A tryptophan on one strand of the bacterial pyridoxal phosphate homeostasis protein marks the site where this nanobody is modelled, among neighbouring loops and helices. All structures and binding effects here are model predictions, and experiments might show something different.

Target sequence: MSIADNLAIIREKIAAAARRAGRDPAEVRLVAVSKTKPAEAVDEAARAGQRLFGENYVQEFTAKAPAVREAVEWHFIGHLQSNKVKSLAGLVSMIHSVDRLSLAEEIDRQWGRLGAVCDILVQVNIAGEATKSGTSAAELVALVRAVAALPHLRVQGLMTMPPFFDDPEGARPYFRQLKRLAGIVAAEGIPNVAMAELSMGMSGDFEAAVEEGATLVRVGTALFGEREYRL

Starting nanobody, numbered sequentially rather than by an antibody scheme: EVQLVESGGGLVQPGGSLTLSCAASGFPRTPAYMAWYRQAPGKKRELVAGITQLGVIQYMDSVKGRFTISRDNAKNSVYLQMNSLRAEDTAVYYCATLEIIRRLNSLVWGQGTLVTVSS

Here is the predicted structure of the unmutated complex.
């Protein structure tokens, strides 16, 4: 099936899941996860109407972005090392993976040099897996308060990546917990913080994520397929 | 409205040098990214060198050590110093800048300047 066919299927599934949960489908945006895909795959998806793409690796992104011919919006959704932040400055509209103050301080510095503000999501490691990125639920409020004091970034919500489950229902409690944590953060009344975005749900479980309140779903394989590509 | 004006192309012998210049006008802010691309006959247009507003630089492998990209943010200009030119560097060279409208990134292209390297 073509990327255009896959995109239509995914959008209908998002809309149906939103309606099942009593939500307006327009509240949910698809982030097309383009890691390991060439610029021509991004252009193909963009010609089919997809505008928003997510990249995981800075070196791949910096090579790919100039090769994409269509007008697209870029989010960075992968683990971000502080020394790579400079390479993203001015080229991405949102970073989903902020999980520590030192990273936020580097984003603030680099966007500050542009006279610009970076939208960010704070990544939460809900399961507590030592091998995964993300701040703990216990440290979340303190991190958001510290990050919100930085003038060149704007906290727009939270992101999580649950453990893998064969049954997408296994991920649902994690999505529910992220929404609950967003409510806790919002109740703190921290200036310059919005909990407008919940970035959660991937190819295997995005319908459950939408039902639980996702506003950004990150779909790669279901959109681009498993076709062999070279960068 | 927005315009990119390239200059500096021409005929040069192998081993020679050229400097390409590109001035960008009509942009509401300093361009976040400026670059040189090239297109040889029968080939796809390819990135030669790019430079961000903050000075992060990228080169294609075959030009590393021979070409130098630089920019002047106050003039919205980008330069490509090409040294040790080879026949395979023969191409139309295009200046490009990144235009960002409502978070959408797209490249705006100049008309191109021809570089010919032949004995």
């Amino acid at each position: 099936m073509s990327i255009a066919d896959n995109l239509a299927i995914i959008r209908e599934k998002i809309a149906a899941a939103a309606r099942r949960a009593g939500r307006d489908p327009a509240e949910v945006r698809l982030v097309a996860v383009s890691k390991t895909k060439p610029a021509e795959a991004v252009d193909e998806a963009a010609r089919a109407g997809q505008r928003l793409f997510g990249e995981n690796y800075v070196q791949e992104f910096t090579a790919k972005a100039p090769a994409v011919r269509e007008a697209v919006e870029w989010h960075f959704i992968g683990h971000l090392q502080s020394n790579k932040v400079k390479s993203l400055a001015g080229l991405v509209s949102m970073i989903h993976s902020v999980d520590r103050l030192s990273l936020a301080e580097e984003i603030d510095r680099q966007w500050g040099r542009l006279g610009a503000v970076c939208d960010i999501l704070v990544q939460v490691n809900i399961a507590g897996e030592a091998t995964k990125s993300g701040t703990s639920a216990a440290e979340l409020v303190a991190l958001v308060r510290a990050v919100a004091a930085l003038p060149h970034l704007r906290v727009q919500g939270l992101m999580t990546m649950p453990p893998f489950f064969d049954d997408p229902e296994g991920a649902r409690p994690y999505f529910r917990q992220l929404k609950r944590l967003a409510g806790i953060v919002a109740a703190e009344g921290i200036p310059n913080v919005a909990m407008a975005e919940l970035s959660m749900g991937m190819s295997g479980d995005f319908e459950a994520a939408v039902e639980e309140g996702a506003t950004l779903v990150r779909v790669g394989t279901a959109l681009f397929g498993e076709r062999e590509y070279r960068l | 409205e927005v315009q990119l004006v390239e200059s500096g192309g021409g005929l040069v012998q192998p081993g020679g040098s050229l400097t390409l210049s590109c001035a960008a006008s009509g942009f509401p802010r300093t361009p976040a990214y400026m670059a040189w691309y090239r297109q040889a006959p029968g080939k796809k247009r390819e990135l030669v060198a790019g430079i961000t507003q903050l000075g992060v630089i990228q080169y294609m492998d075959s030009v590393k050590g021979r070409f130098t990209i630089s920019r002047d943010n106050a003039k919205n200009s980008v330069y490509l110093q090409m040294n040790s030119l080879r026949a395979e560097d023969t191409a139309v060279y295009y200046c490009a800048t990144l235009e960002i409208i409502r978070r959408l990134n797209s490249l705006v292209w100049g008309q191109g300047t021809l570089v010919t390297v032949s004995s």

At the start, the binder's CDR3 lies against that strand, with its Asn105 on the target's Trp74. CDR2 meets the target helices carrying Lys86 and Leu114, while the binder's Tyr33 and Tyr37 meet the target's Pro66. Each round mutates the reference, meaning the best design so far, and is compared with it.

Round 1 makes V56P in CDR2, and the result is expected to be a weaker binder. The binder's Val56 rests against the target's Lys86, whereas proline finds no lasting contact. Proline also restricts the backbone, which may keep the loop from settling against this helix. Valine stays.

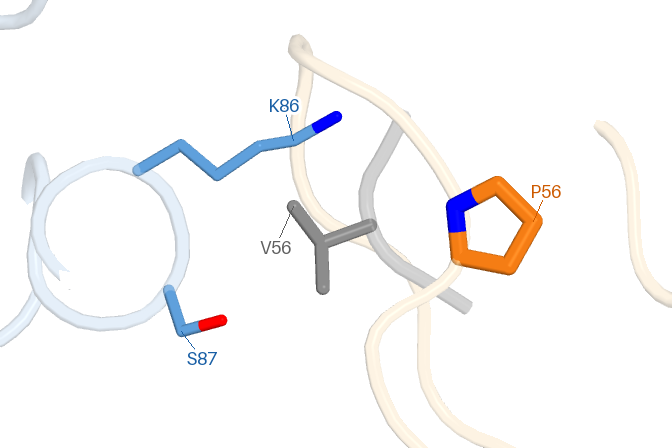
V56P near the target's Lys86 and Ser87, with the old side chain in gray, the new one in orange and target residues in blue. These views use one predicted model apiece and draw its polar contacts as dashes; some don't hold up in repeat predictions, and the text doesn't count them.

Round 2 combines Y33W+Q53V+R103N, and a much weaker binder is expected. In the reference, the binder's Tyr33 touches the target's Pro66, its Gln53 touches Leu114, and its Arg103 forms salt bridges with Glu73 and Asp119. None of the replacements holds a steady contact, the nanobody shifts, and its Asn105 comes off the target's Trp74. Losing the charge pairing is a plausible cause, but no single mutation can be blamed. The set is dropped.

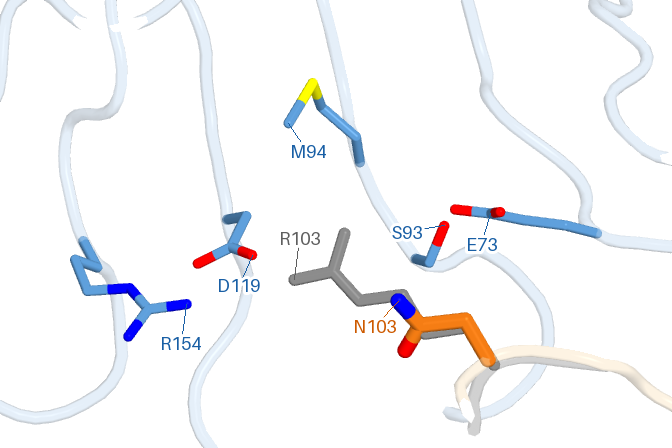
R103N with the target's Glu73, Ser93, Asp119 and Arg154.

With L98I in CDR3, the round 3 design is expected to be a stronger binder. The binder's Leu98 only grazes the target's Leu91, while isoleucine sits against Pro66. The binder's framework Trp109 also gains contact with the target's Arg69. Isoleucine is the same size as leucine but branches nearer the backbone, so the benefit probably comes from shape. This design becomes the reference.

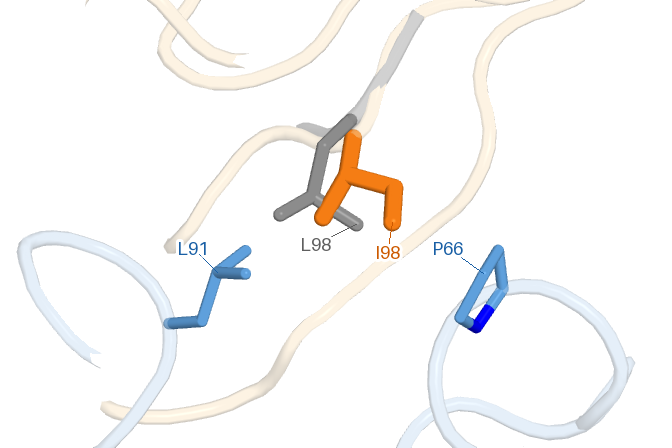
L98I with the target's Pro66 and Leu91.

Round 4 introduces N105Q in CDR3 and is expected to give a stronger binder. The binder's Asn105 pairs backbone to backbone with the target's Val72, leans on Trp74 and hydrogen-bonds to the Leu91 backbone. Glutamine keeps the pairing, lies against Val72 and Trp74, and trades the Leu91 bond for hydrogen bonds to Trp74 and the backbone of Ala65 and Val68. Its extra methylene seems to bring the amide within reach of these partners. The binder's Leu47 and Gln58 lose their contacts with the target's Pro66 and Thr62, respectively, but N105Q is carried forward alongside L98I.

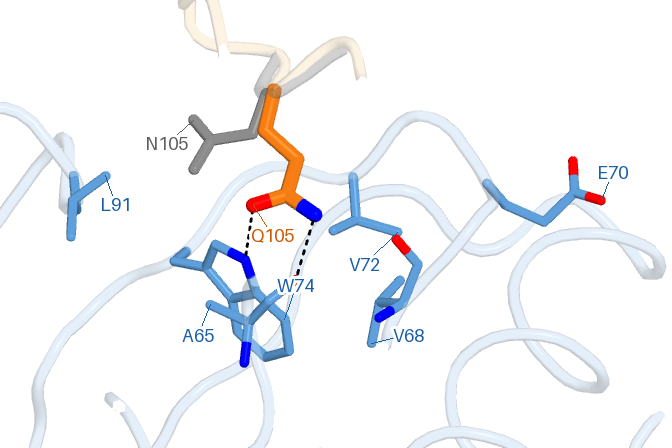
N105Q among the target's Ala65, Val68, Val72, Trp74 and Leu91.

L54Y, in round 5, is expected to make a much weaker binder. Leu54 of the binder's CDR2 nestles among the target's Lys86, Gln110, Arg113 and Leu114, where the carbon stems of the polar side chains can offer a nonpolar surface. With tyrosine, the nanobody cannot be placed reliably. The ring may be too large for the space between these helices, and leucine is retained.

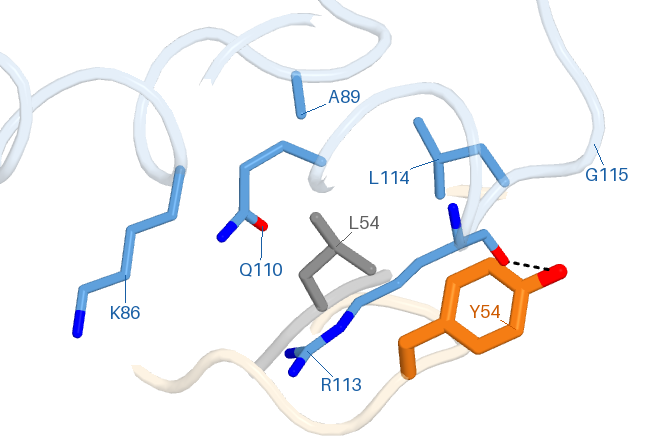
L54Y with the target's Lys86, Gln110, Arg113 and Leu114.

Round 6 tries Q105H, which is expected to bind about as well as the reference. Histidine preserves the backbone pairing with the target's Val72, but gives up glutamine's links to Ala65, Val68 and Trp74 in favor of packing and a hydrogen bond at Leu91. The binder's Leu47 and Gln58 recover their earlier contacts, while its Ile98 leaves the target's Pro66. These exchanges appear to cancel, and glutamine stays.

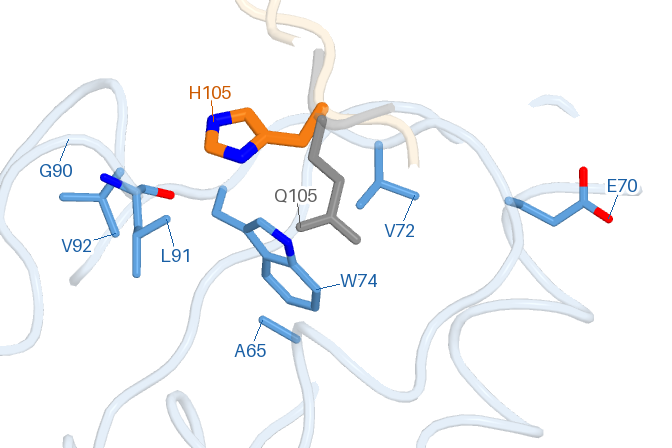
Q105H with the target's Ala65, Val72, Trp74 and Leu91.

In round 7 the mutation is R103W, in CDR3, and the expectation is a far weaker binder. The binder's Arg103 lies along the target's Glu73 and Ser93 and pairs with Asp119, despite the nearby positive charge of Arg154. Tryptophan cannot form that salt bridge and merely brushes Val72 and Glu73. The nanobody moves, and its Ile98, Leu104 and Gln105 all lose some contact, suggesting that arginine helps position the whole loop. The reference is unchanged.

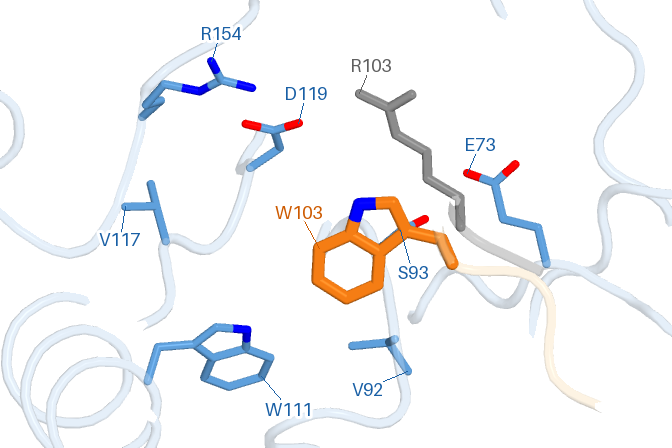
R103W with the target's Glu73, Ser93, Asp119 and Arg154.

Round 8 places L104P in CDR3, giving what is expected to be a much weaker binder. The binder's Leu104 fits against the target's Arg51, Ala71, Val72 and Glu73; the proline variant yields no dependable model of the complex. Proline probably both removes that packing and distorts the backbone beside the pairing made by the binder's Gln105. It is not kept.

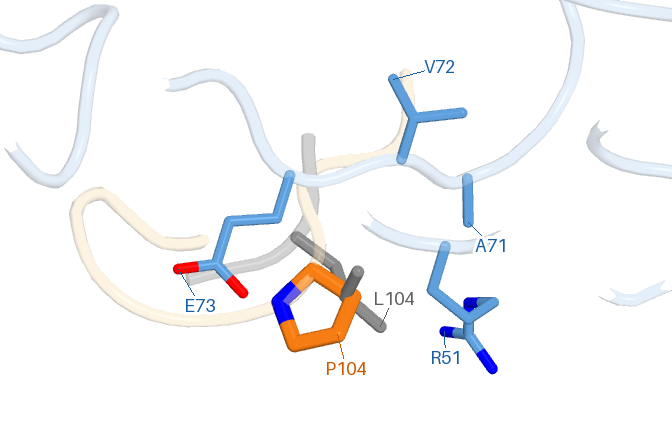
L104P with the target's Arg51, Ala71, Val72 and Glu73.

The round 9 design carries A32L+Q58N+S106K and is expected to be a stronger binder. In the binder's CDR1, Ala32 hardly reaches the target's Gly90 and Leu91, while leucine settles on Gly90 and Leu114. In CDR3, Lys106 meets the target's Ala71, where serine had no steady partner. Binder position 58 remains only marginally in touch with the target's Thr62. Elsewhere, the binder's Arg45 no longer sits close to the like charge of the target's Arg69, and the binder's Gln105 loses its packing against Val72. Added nonpolar contact could explain the gain, although the mutations are not tested separately. All three enter the reference.

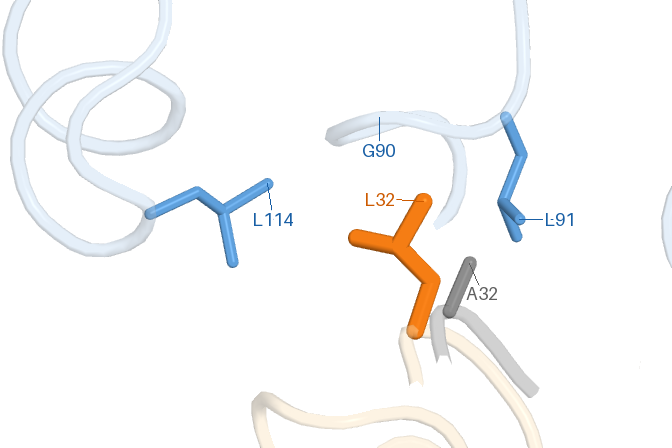
A32L with the target's Gly90, Leu91 and Leu114.

Round 10 applies L32F+L54K+R103K, from which a far weaker binder is expected. No trustworthy placement emerges, so the new contacts are unknown. The mutations replace both binder leucines that meet the target's Leu114 and shorten the side chain that pairs with Asp119. Lysine at binder position 54 might also be repelled by the target's Lys86 and Arg113, but the effects cannot be separated. None is adopted.

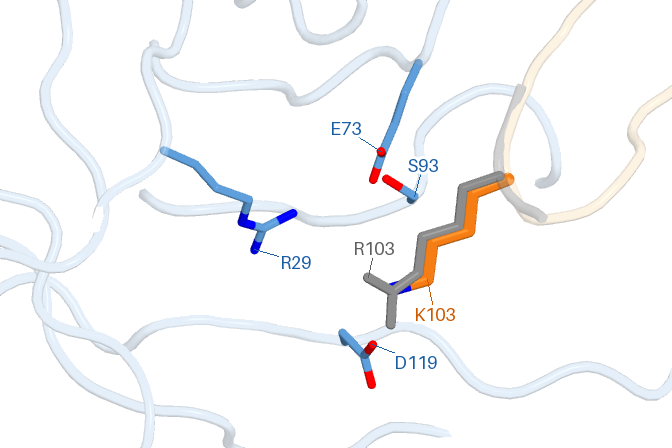
R103K with the target's Arg29, Glu73, Ser93 and Asp119.

For L104Y, in round 11, the expected result is a weaker binder. Tyrosine keeps leucine's contacts with the target's Arg51, Val72 and Glu73 but misses Ala71. The binder's Arg103 also leaves the target's Ser93, and the binder's Arg45 again approaches the target's Arg69. A flat ring seems to fit this surface less well than a branched chain, so leucine remains.

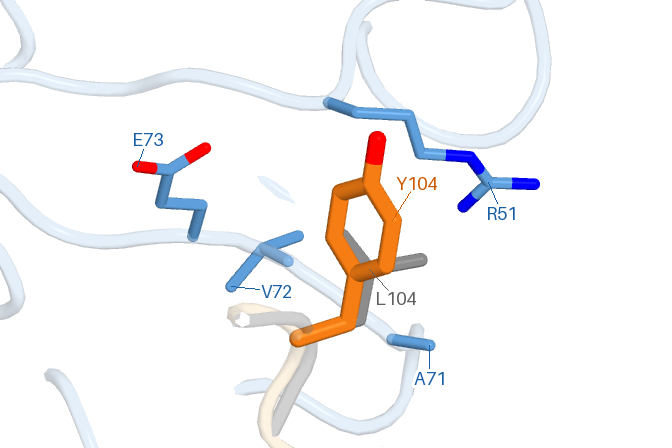
L104Y beside the target's Arg51, Ala71, Val72 and Glu73.

Round 12 brings Y33F+I100T+R103Y together, and the design is expected to be a much weaker binder. In the reference, the binder's Tyr33 rests on the target's Pro66, its Ile100 skims Gly90, and its Arg103 pairs with Asp119. The variant has no reliable bound arrangement. Loss of the salt bridge would be consistent with round 7, though the other mutations may contribute. The reference stands.

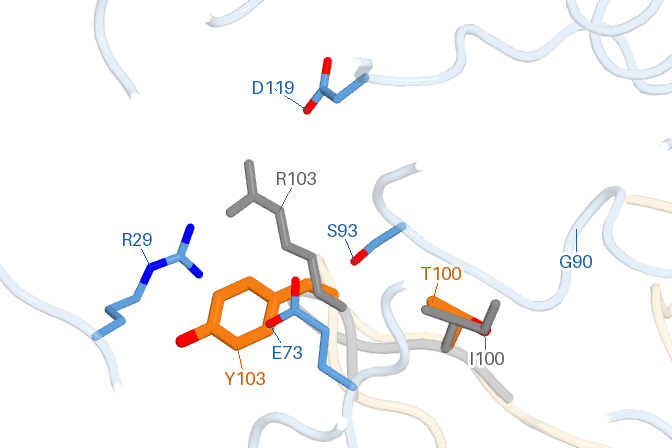
R103Y and I100T with the target's Arg29, Glu73, Gly90, Ser93 and Asp119.

Round 13 tests L104W, and a far weaker binder is expected. Of leucine's target partners, tryptophan retains only Arg51, losing the stretch from Ala71 to Glu73, and the binder's Arg103 comes off the target's Ser93. Taken with the tyrosine result, this suggests that larger rings progressively hold CDR3 away from the strand. Leucine is kept.

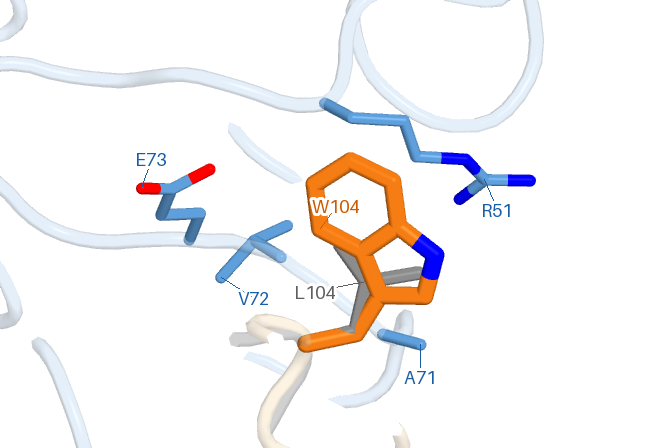
L104W beside the target's Arg51, Ala71, Val72 and Glu73.

With L54D in round 14, the nanobody is expected to be a much weaker binder. An acid might seem a good match for the target's Lys86 and Arg113, yet the complex can no longer be modelled with confidence. Leucine probably serves by covering their carbon stems and the target's Leu114, which a short, charged group that is costly to remove from water would do poorly. The mutation is discarded.

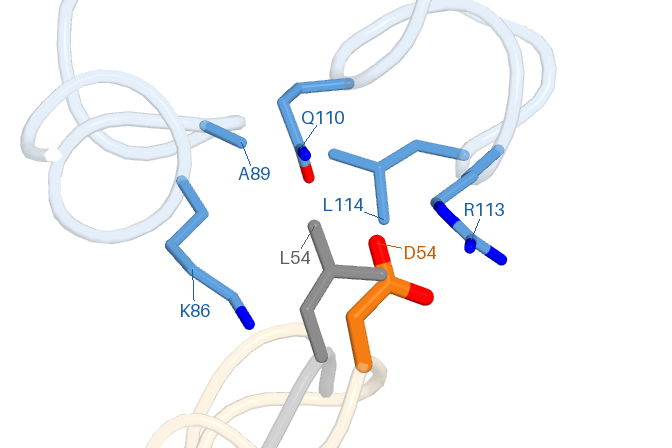
L54D with the target's Lys86, Gln110, Arg113 and Leu114.

Round 15 makes V56Y, which is expected to yield a weaker binder. The binder's Val56 now contacts the target's Lys86 and Ser87. Tyrosine keeps Ser87, leaves Lys86, and reaches Thr62 with packing and a hydrogen bond, while the backbone of the binder's Leu54 gains a bond to the target's Lys86. These contacts do not explain the decline. Valine stays.

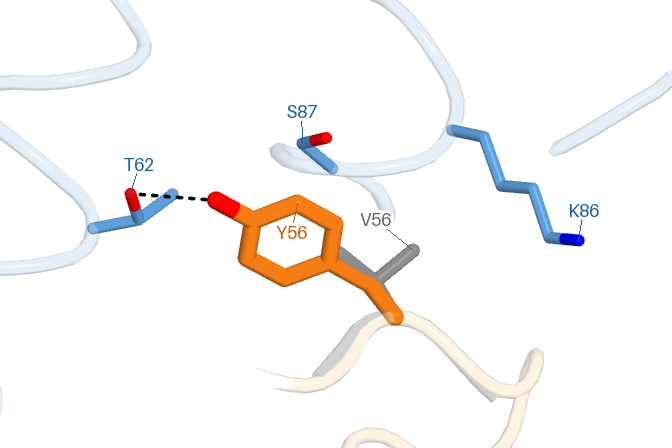
V56Y with the target's Thr62, Lys86 and Ser87.

E99R reverses a CDR3 charge in round 16, and expected binding is essentially unchanged. Neither glutamate nor arginine holds a contact with the target, which probably explains the tolerance. The binder's Lys106 gains a hydrogen bond to the backbone of the target's Arg69 without evident benefit, and the reference keeps glutamate.

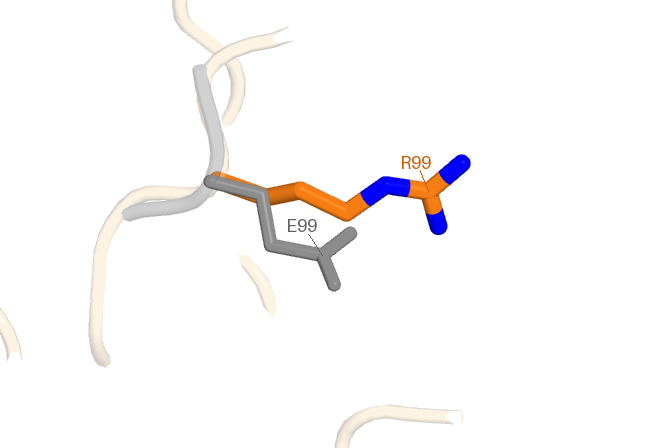
E99R, with no target residue close enough to be drawn.

Round 17 restores a starting residue with I98L, and the design is expected to be neither a stronger nor a weaker binder. In this background, both side chains only graze the target's Leu91, and isoleucine no longer shows its Pro66 contact from round 3. The binder's own Arg29 gains a hydrogen bond to the backbone of the target's Leu114. Isoleucine stays, though its earlier advantage appears to depend on the surrounding sequence.

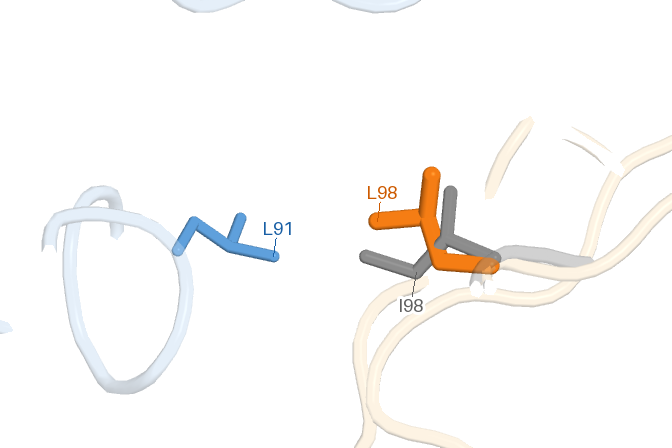
I98L with the target's Leu91.

The best design overall is the round 9 reference, A32L+Q58N+L98I+N105Q+S106K. It is expected to be a much stronger binder than the start, and its interface is predicted with confidence.

Final sequence: EVQLVESGGGLVQPGGSLTLSCAASGFPRTPLYMAWYRQAPGKKRELVAGITQLGVINYMDSVKGRFTISRDNAKNSVYLQMNSLRAEDTAVYYCATIEIIRRLQKLVWGQGTLVTVSS

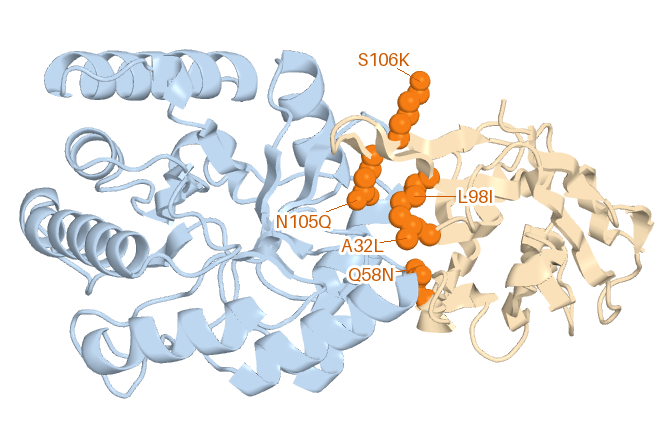
The final complex, with the target in pale blue, the binder in pale orange and the side chains that differ from the start as orange spheres.

For this target, the predictions favor a binder whose CDR3 follows the strand from Val72 to Trp74. Arginine at binder position 103 pairs with the target's Asp119, and leucine at 104 covers the target's Arg51 and Ala71 to Glu73. Binder position 105 pairs with the target's Val72 backbone and suits a hydrogen-bonding side chain, either glutamine or histidine. Its side-chain partners are less certain, since the final model bonds glutamine to the target's Leu91 backbone instead of the groups seen in round 4.

Against the helices, the predictions favor compact nonpolar residues: leucine at binder position 54, between the target's Lys86 and Leu114, and valine at 56. The binder's Tyr33, Tyr37 and Leu47 surround the target's Pro66. Its Leu32, Asn58 and Lys106 are supported only as a set, while positions 98 and 99 show some latitude. The predictions disfavor aromatic rings at binder positions 54, 56, 103 and 104, proline at 56 or 104, and charge at 54, even an acid that seems to complement the nearby basic residues.